# Designing a minibinder against the chitobiose-specific EIIB component

The target is the PTS system N,N'-diacetylchitobiose-specific EIIB component from Escherichia coli.

Target sequence: MEKKHIYLFCSAGMSTSLLVSKMRAQAEKYEVPVIIEAFPETLAGEKGQNADVVLLGPQIAYMLPEIQRLLPNKPVEVIDSLLYGKVDGLGVLKAAVAAIKKAAAN

Starting binder: GRREVREIIREMLRDFREFVRLDYKKFPRKQFLEIMEDRRENFLEYLYELAGGDEELYEEFKEIYDKGFEEIYEEYERLFRRYERRRRRR

The two are predicted to dock like this:
Amino acid sequence: MEKKHIYLFCSAGMSTSLLVSKMRAQAEKYEVPVIIEAFPETLAGEKGQNADVVLLGPQIAYMLPEIQRLLPNKPVEVIDSLLYGKVDGLGVLKAAVAAIKKAAAN
Amino acid sequence: GRREVREIIREMLRDFREFVRLDYKKFPRKQFLEIMEDRRENFLEYLYELAGGDEELYEEFKEIYDKGFEEIYEEYERLFRRYERRRRRR
């Protein structure tokens, strides 16, 4: 079974690292077959090529149009400010999975 | 060590301050305070893990973090109060 790749890009390091840790814990708990990684925003074009969904931290939401242009065949979404602010790993994981499913249906 | 964890705390507080400055207008005050508390609880849980079961060390980390948290809370209140004044004037 192939795991889906959820890649996060953000300018802030430690808040994103904790969010990824929370997402991984939820994916393990519910046996969701995903690989979750975070990278600096400058690597979005390069690393995003290997993603099944690209998530952007709210601090770099302004980059959305450029990243969508670089990755025209990938779902690219800005992480909801509420979920990011709360460090809600399950909420962000659910949003990522929903985006993957939506892209597969289209 | 202790110095490495203090650096982690500084970076988390910096990220938190940036979040407050970016998003303070996006939520009602009551909801934003709940977001800040949920975030605090998540970070304190992480610091507890970093303390490795040493309760005194955890309390040291918590004290440092909560001091920074209080400063950011005060900044939020100033930002929100100014925003409320401007909105009322139109």

Every structure and outcome here is a computed prediction, and none has been tested by experiment.

## 1. R39H/N42K

In the binder's second helix, Arg39 hydrogen-bonds to target Ser15 and the Gly85 backbone, while Asn42 bonds to target Lys22 and the Lys86 backbone. What does R39H/N42K do?

Prediction: The mutant is inferior by the score, so the starting design remains the parent for the next substitutions. His39 keeps the bond to target Gly85, but the bonds to Ser15 and Lys22 go. Placing a lysine beside target Lys22 may also bring repulsion.

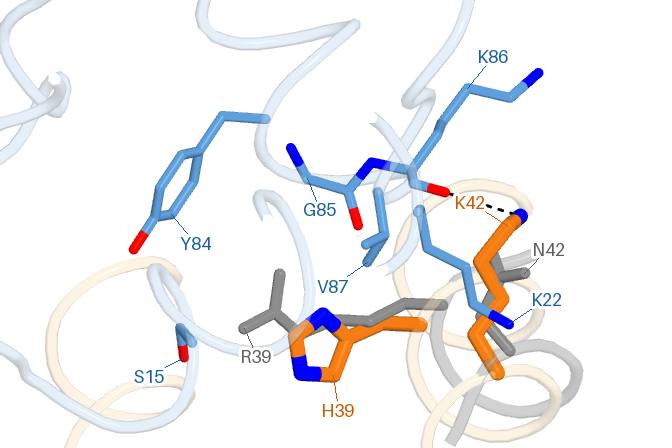
N42K and R39H near target Ser15, Lys22 and Gly85, with old side chains gray, new ones orange and target residues blue. Each close-up shows one of several predicted models, with close polar atoms joined by dashes; the discussion ignores those that don't recur across predictions.

## 2. Y58F

Binder Tyr58, in the third helix, makes no lasting contact with the target. Does removing its hydroxyl with Y58F matter?

Prediction: Y58F is predicted to impair binding. Phe58 also stays off the target, yet binder Ile8, Met12 and Asp15 lose contacts with target Met14. The effect seems indirect, and its cause is unclear.

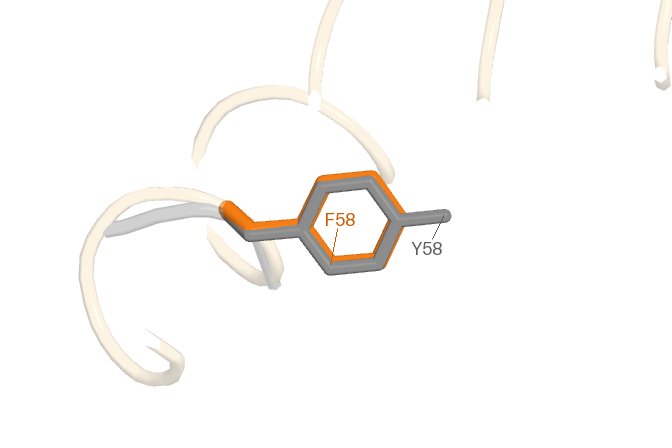
Y58F, with the old binder overlaid on the new pose and no target residue near enough to draw.

## 3. F27Y/D38A

Binder Phe27, in a loop, rests on target Ser81 and Leu82, and binder Asp38 lies against target Lys86. How does F27Y/D38A fare?

Prediction: It is far inferior by the score and cannot be placed reliably on the target. The added hydroxyl may suit the patch at target Leu82 poorly, but either substitution could be responsible.

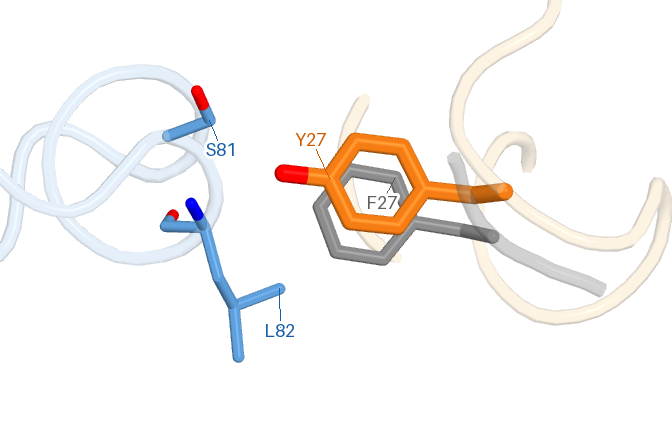
F27Y beside target Ser81 and Leu82.

## 4. F19Y

Phe19, in the binder's first helix, lies over target Gly85. What follows when F19Y adds a hydroxyl?

Prediction: The substitution is predicted to improve binding, and this mutant becomes the parent. Tyr19 hydrogen-bonds to the backbone and side chain of target Ser81 and contacts Tyr84 and Gly85, although binder Lys26 loses its own bond to Ser81. The hydroxyl probably anchors the ring while preserving its packing.

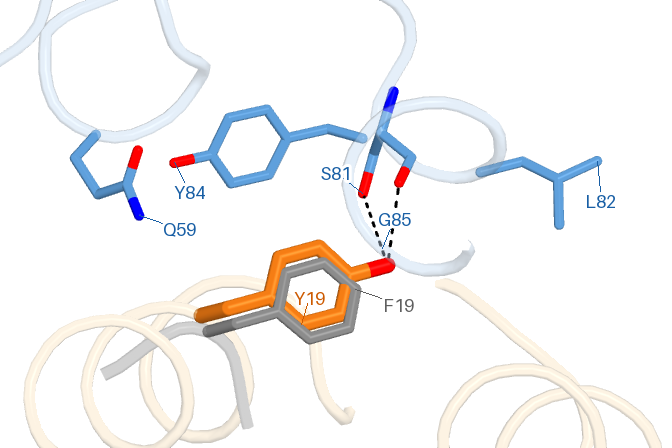
F19Y among target Ser81, Tyr84 and Gly85.

## 5. D38T/R39H

Binder Asp38 touches target Lys86, and binder Arg39 now bonds to target Ser15 and the backbones of Tyr84 and Gly85. What is the effect of D38T/R39H?

Prediction: The score is essentially unchanged, and the parent stays. Thr38 still touches target Lys86, while His39 retains only the hydrogen bond to Gly85, along with packing there and at Val87. Arginine's longer reach appears dispensable.

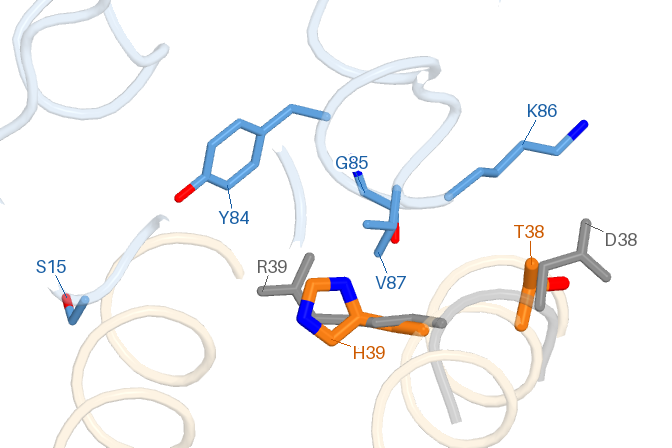
R39H and D38T near target Ser15, Gly85, Lys86 and Val87.

## 6. Y19F/R39H

Binder Tyr19 bonds to target Ser81, while binder Arg39 links target Ser15, Tyr84 and Gly85. How does Y19F/R39H compare with the parent?

Prediction: This pair is inferior by the score. Both new rings lie against target Gly85, but neither hydrogen-bonds to the target. Since adding the hydroxyl helped in mutant 4, its removal is the likelier cause.

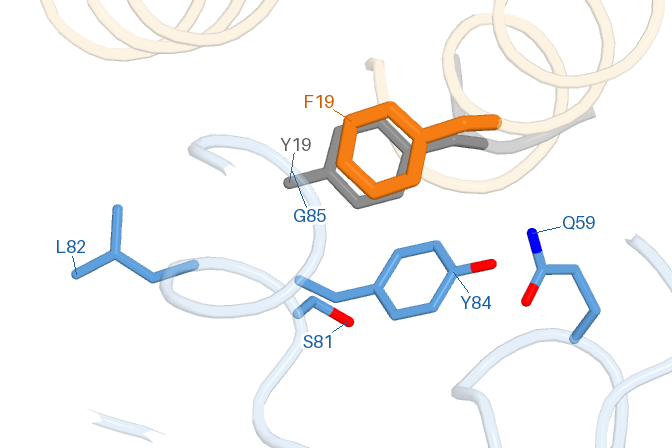
Y19F near target Ser81, Tyr84 and Gly85.

## 7. R14W/E45Y

Arg14, in the binder's first helix, has no stable target partner, whereas Glu45, in the second, forms a salt bridge with target Lys22. What comes of R14W/E45Y?

Prediction: The two aromatics are predicted to impair binding. Trp14 reaches target Ala12, but Tyr45 finds no partner, and binder Asn42 stops packing against target Lys22. The new contact may not repay the looser hold on that lysine.

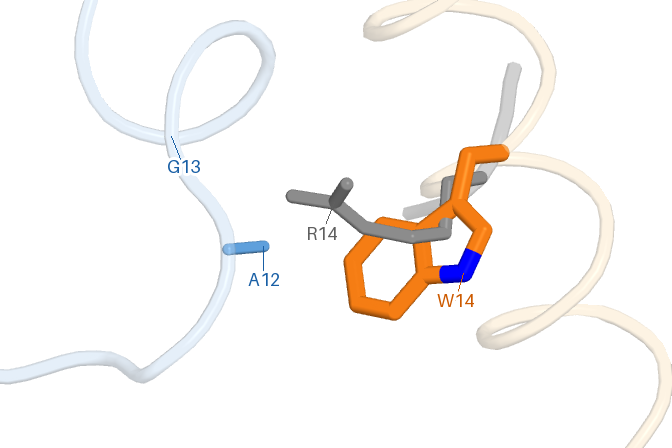
R14W beside target Ala12 and Gly13.

## 8. L22A/D23T

Late in the binder's first helix, Leu22 touches target Pro58 and Asp23 hydrogen-bonds to target Ser81. What happens with L22A/D23T?

Prediction: Superior by the score, this mutant is the new parent. Ala22 meets target Gln59, and Thr23 grazes target Pro58 and Ser81. Binder Glu18 and the Asp15 backbone gain bonds to target Ser11 and Gln59, respectively. Binder Tyr19 reaches target Pro58 but loses its bond to the Ser81 side chain, and binder Glu45 loses its salt bridge. Reduced bulk and charge may let the helix settle against the target's loops.

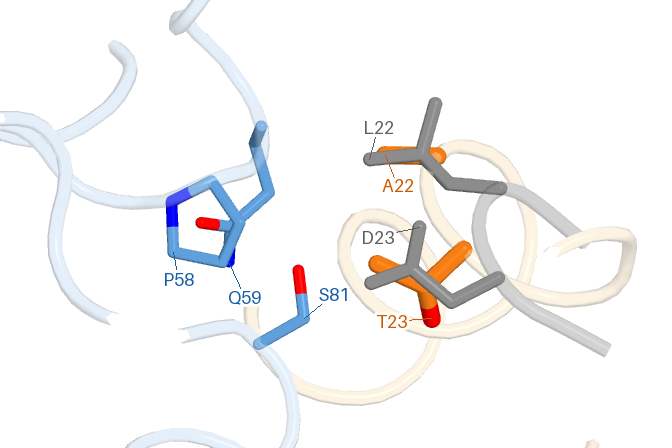
L22A and D23T near target Pro58, Gln59 and Ser81.

## 9. E18A/Y19Q/F27R

Binder Glu18 bonds to target Ser11, binder Tyr19 nestles among target Pro58, Gln59, Tyr84 and Gly85, and binder Phe27 covers target Ser81 and Leu82. Where does E18A/Y19Q/F27R lead?

Prediction: It is predicted to impair binding severely, and no dependable arrangement of the complex emerges. Exchanging two rings for flexible polar chains probably removes important packing, though the substitutions are not separated here.

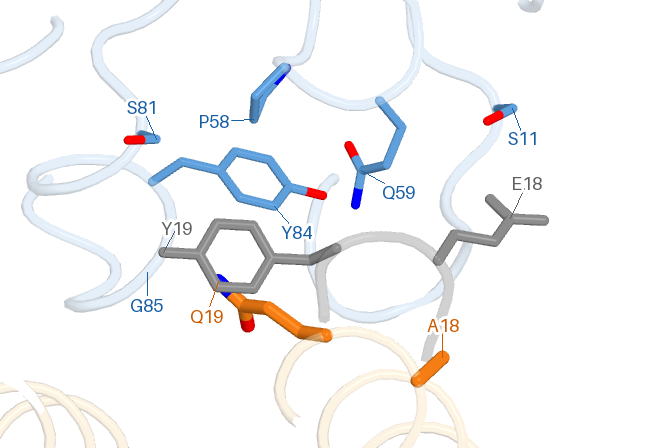
Y19Q and E18A with target Ser11, Pro58, Gln59 and Tyr84.

## 10. E18A/D38T/R39H

Binder Glu18 contacts target Ser11 and Gln59, binder Asp38 touches target Lys86, and binder Arg39 bonds to the target backbone at Tyr84 and Gly85. How does E18A/D38T/R39H perform?

Prediction: The combination is predicted to improve binding and becomes the parent. Ala18 and Thr38 keep the packing on target Gln59 and Lys86, and His39 bonds to the target's Gly85 backbone and touches Val87. Binder Glu45 regains its salt bridge. D38T/R39H was neutral earlier, so the gain may depend on E18A or on the changed parent.

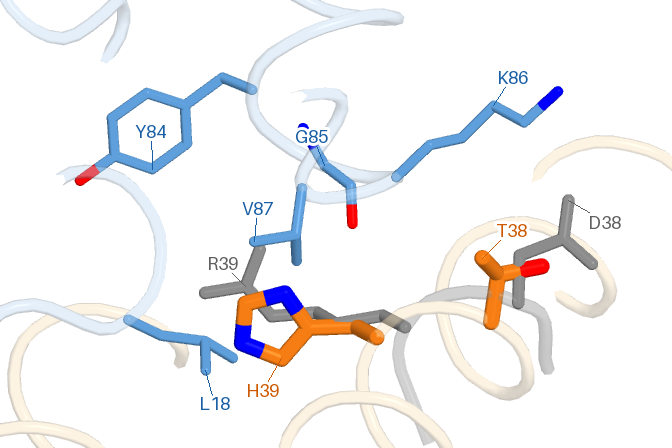
R39H and D38T beside target Tyr84, Gly85, Lys86 and Val87.

## 11. R88G

Arg88, in the binder's tail, has no regular contact with the target. What does R88G change?

Prediction: The mutant scores about level with the parent and is not kept. Gly88 likewise stays clear of the target. Some interface contacts shift, but this position seems to contribute little.

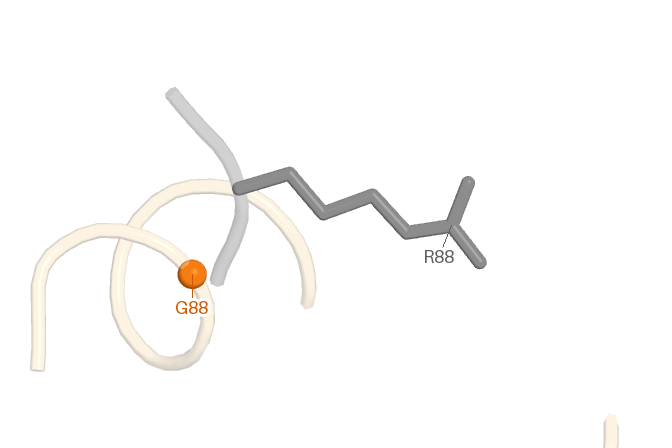
R88G, with no target residue near enough to draw.

## 12. F27W/I35L

Binder Phe27 touches target Ser81 and Leu82, and Ile35, in the binder's second helix, touches target Leu82 and Gly85. What is expected of F27W/I35L?

Prediction: By the score, the mutant is inferior. Trp27 keeps the same partners, but Leu35 trades target Leu82 for Lys86, and binder Lys26, Thr38 and His39 lose contacts. Both new side chains are hydrophobic, so their shape may be the problem.

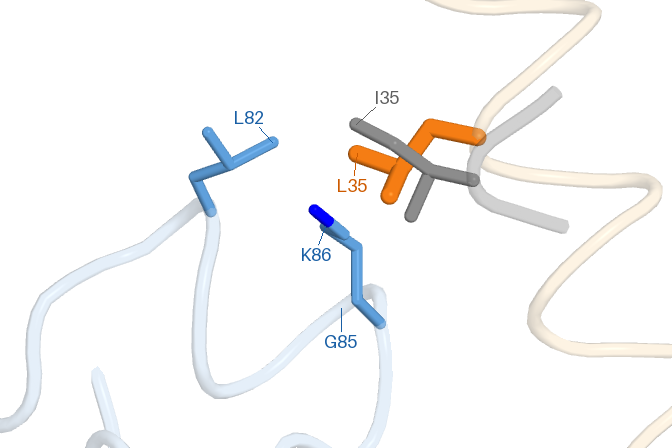
I35L near target Leu82, Gly85 and Lys86.

## 13. E34D/R88G

Neither Glu34, in the binder's second helix, nor Arg88, in its tail, consistently touches the target. Does E34D/R88G make a difference?

Prediction: The score hardly moves, so the parent stands. Asp34 forms a salt bridge with target Lys86, while the one between binder Glu45 and target Lys22 disappears. The two may offset each other, or both may be worth little.

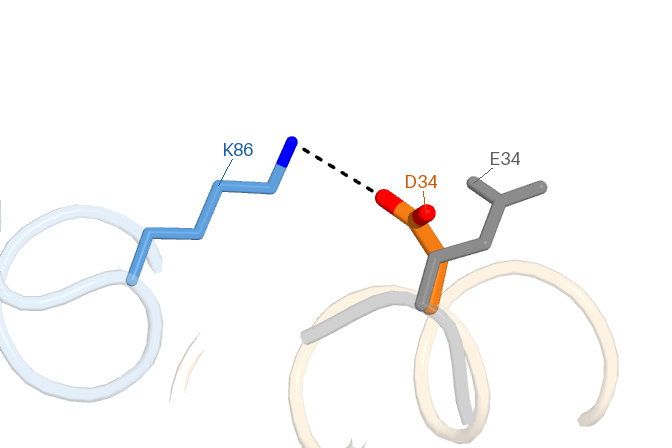
E34D beside target Lys86.

## 14. A18Y/N42F/Y46Q

Binder Ala18 touches target Gln59, binder Asn42 bonds to target Lys22 and the Lys86 backbone, and binder Tyr46 leans on target Leu18. How does A18Y/N42F/Y46Q turn out?

Prediction: It is far inferior by the score. All three positions still touch the target, but Phe42 cannot make asparagine's hydrogen bonds, and binder Asp15 loses its bonds to target Gln59 and Tyr84. These polar losses may explain the drop, which cannot be assigned to one substitution.

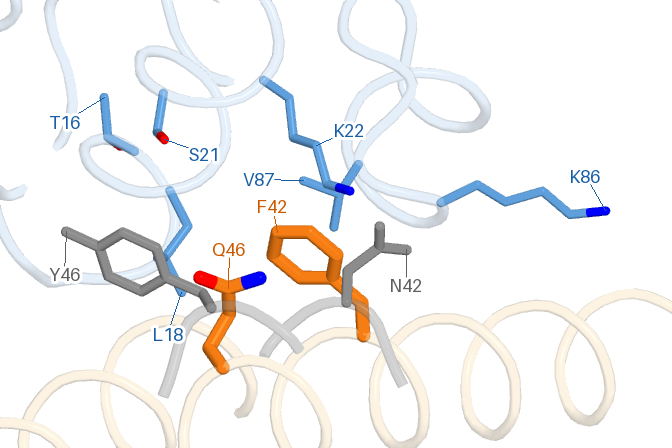
N42F and Y46Q near target Leu18, Lys22, Lys86 and Val87.

## 15. Y19T/Y46S

Binder Tyr19 contacts target Pro58, Ser81, Tyr84 and Gly85, and binder Tyr46 rests on target Leu18. What results from Y19T/Y46S?

Prediction: The pair is predicted to impair binding greatly, leaving the binder's placement uncertain. Threonine and serine keep a hydroxyl but probably lack the reach and surface of the tyrosine rings.

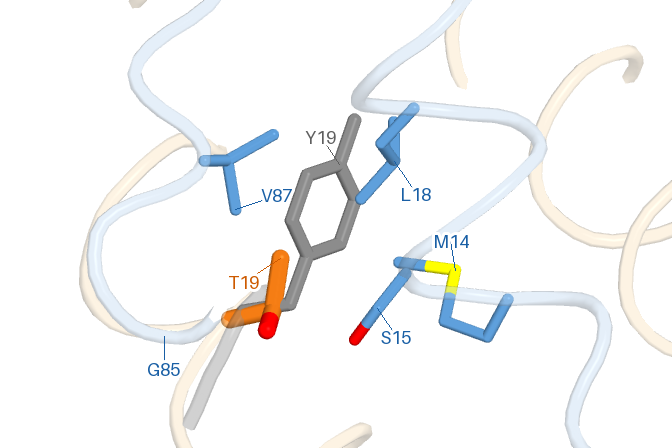
Y19T, with the old binder overlaid on the new pose, near target Met14, Ser15, Leu18 and Gly85.

## 16. A18T

Ala18, in the binder's first helix, sits against target Gln59. How does A18T affect the design?

Prediction: Predicted binding is about the same, and the parent is retained. Thr18 keeps that contact and bonds to target Ser11, as binder Glu18 once did. This bond seems to add little, perhaps because water serves the serine equally well.

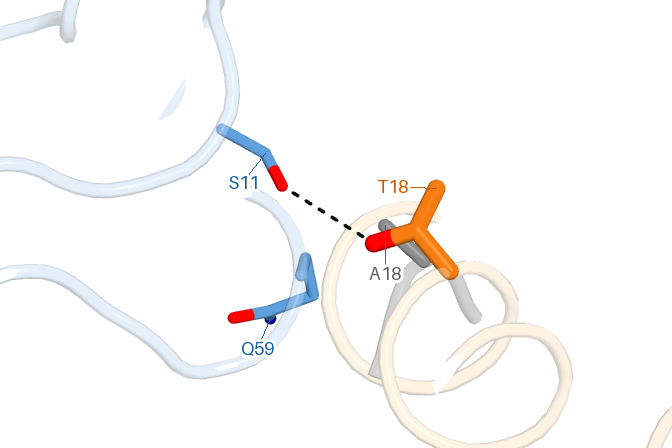
A18T beside target Ser11 and Gln59.

## 17. K26H/I35S/H39Y

Lys26, in the binder's loop, bonds to target Ser81, binder Ile35 covers target Leu82 and Gly85, and binder His39 engages target Gly85 and Val87. What does K26H/I35S/H39Y do?

Prediction: The mutant is far inferior by the score, with no trustworthy bound position. Serine may leave a hydrophobic gap and tyrosine may crowd the target backbone, but there are no reliable contacts to confirm either idea.

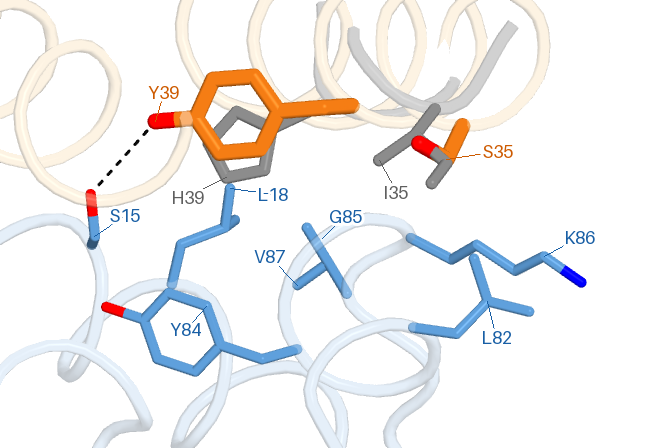
H39Y and I35S with target Leu82, Tyr84, Gly85 and Val87.

## 18. F27I

The ring of binder Phe27 lies on target Ser81 and Leu82. What happens when F27I puts a branched chain there?

Prediction: The score is comparable, and the parent keeps Phe27. Ile27 still touches target Leu82, while contacts elsewhere are both gained and lost. A nonpolar side chain apparently suffices here without being aromatic.

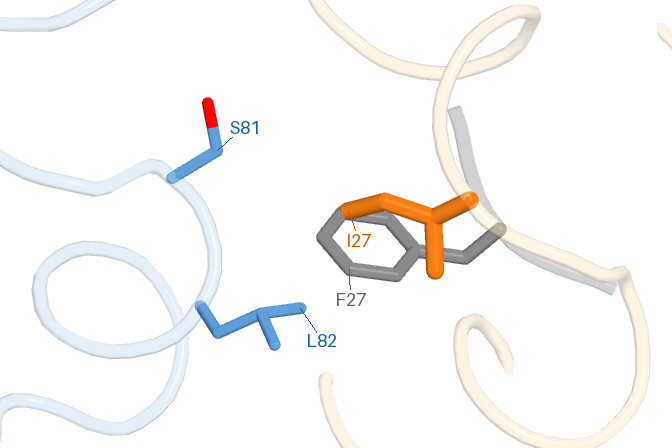
F27I next to target Ser81 and Leu82.

## 19. E11I/D15S/E45D

Binder Glu11 skims target Ala12 to Met14, binder Asp15 touches target Met14 and bonds to Gln59 and Tyr84, and binder Glu45 pairs with target Lys22. How does E11I/D15S/E45D compare?

Prediction: These substitutions are predicted to impair binding. Ile11 meets target Met14, and binder Ser15 bonds to target Ser15 and Gln59 but not Tyr84. Asp45 makes no salt bridge. Shortening the two polar side chains may cost more than the new packing returns.

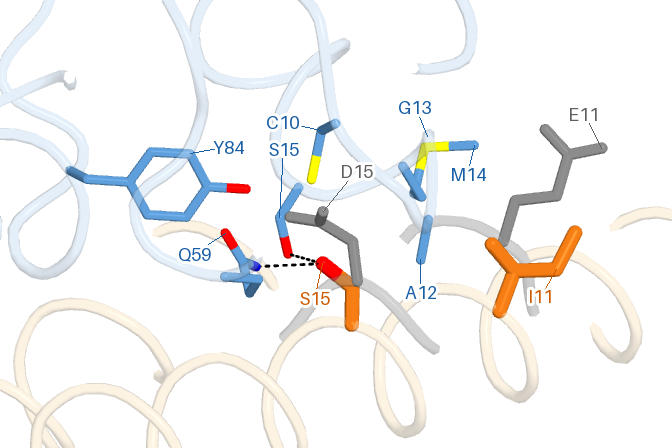
D15S and E11I near target Met14, Ser15, Gln59 and Tyr84.

## The final design and what the target favors

The best design is mutant 10, which carries E18A/F19Y/L22A/D23T/D38T/R39H relative to the start. It is far superior to the starting binder by the score, and its interface is predicted with confidence.

Final binder: GRREVREIIREMLRDFRAYVRATYKKFPRKQFLEIMETHRENFLEYLYELAGGDEELYEEFKEIYDKGFEEIYEEYERLFRRYERRRRRR

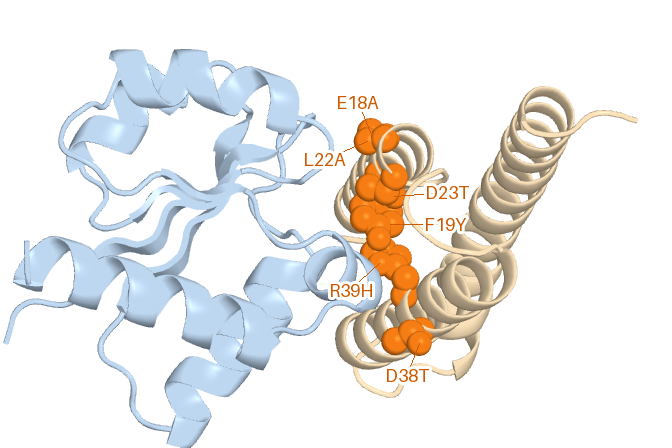
The final complex, with the target pale blue, the binder pale orange and side chains that differ from the start as orange spheres.

The predictions most clearly favor tyrosine at binder position 19, with its ring against target Pro58, Tyr84 and Gly85 and a hydrogen bond to the Ser81 backbone. Around it, they favor small, uncharged side chains at binder positions 18, 22 and 23, facing target Pro58 and Gln59, although these gains come from combined substitutions.

Hydrophobic cover comes from binder Phe27 and Ile35 over target Leu82, with isoleucine also acceptable at 27, and from binder Met12, Phe43 and Tyr46 over target Leu18. The favored polar links join binder Asp15 to target Gln59 and Tyr84, binder His39 (or arginine) to the target's Gly85 backbone, and binder Asn42 to target Lys22 and the Lys86 backbone.

The predictions disfavor combinations that replace binder Tyr19, Phe27, Ile35 or Tyr46 with small or flexible polar residues, enlarge position 27, or remove Asp15 or Asn42. An extra hydrogen bond to target Ser11 or salt bridge to target Lys86 brings no evident gain in predicted binding.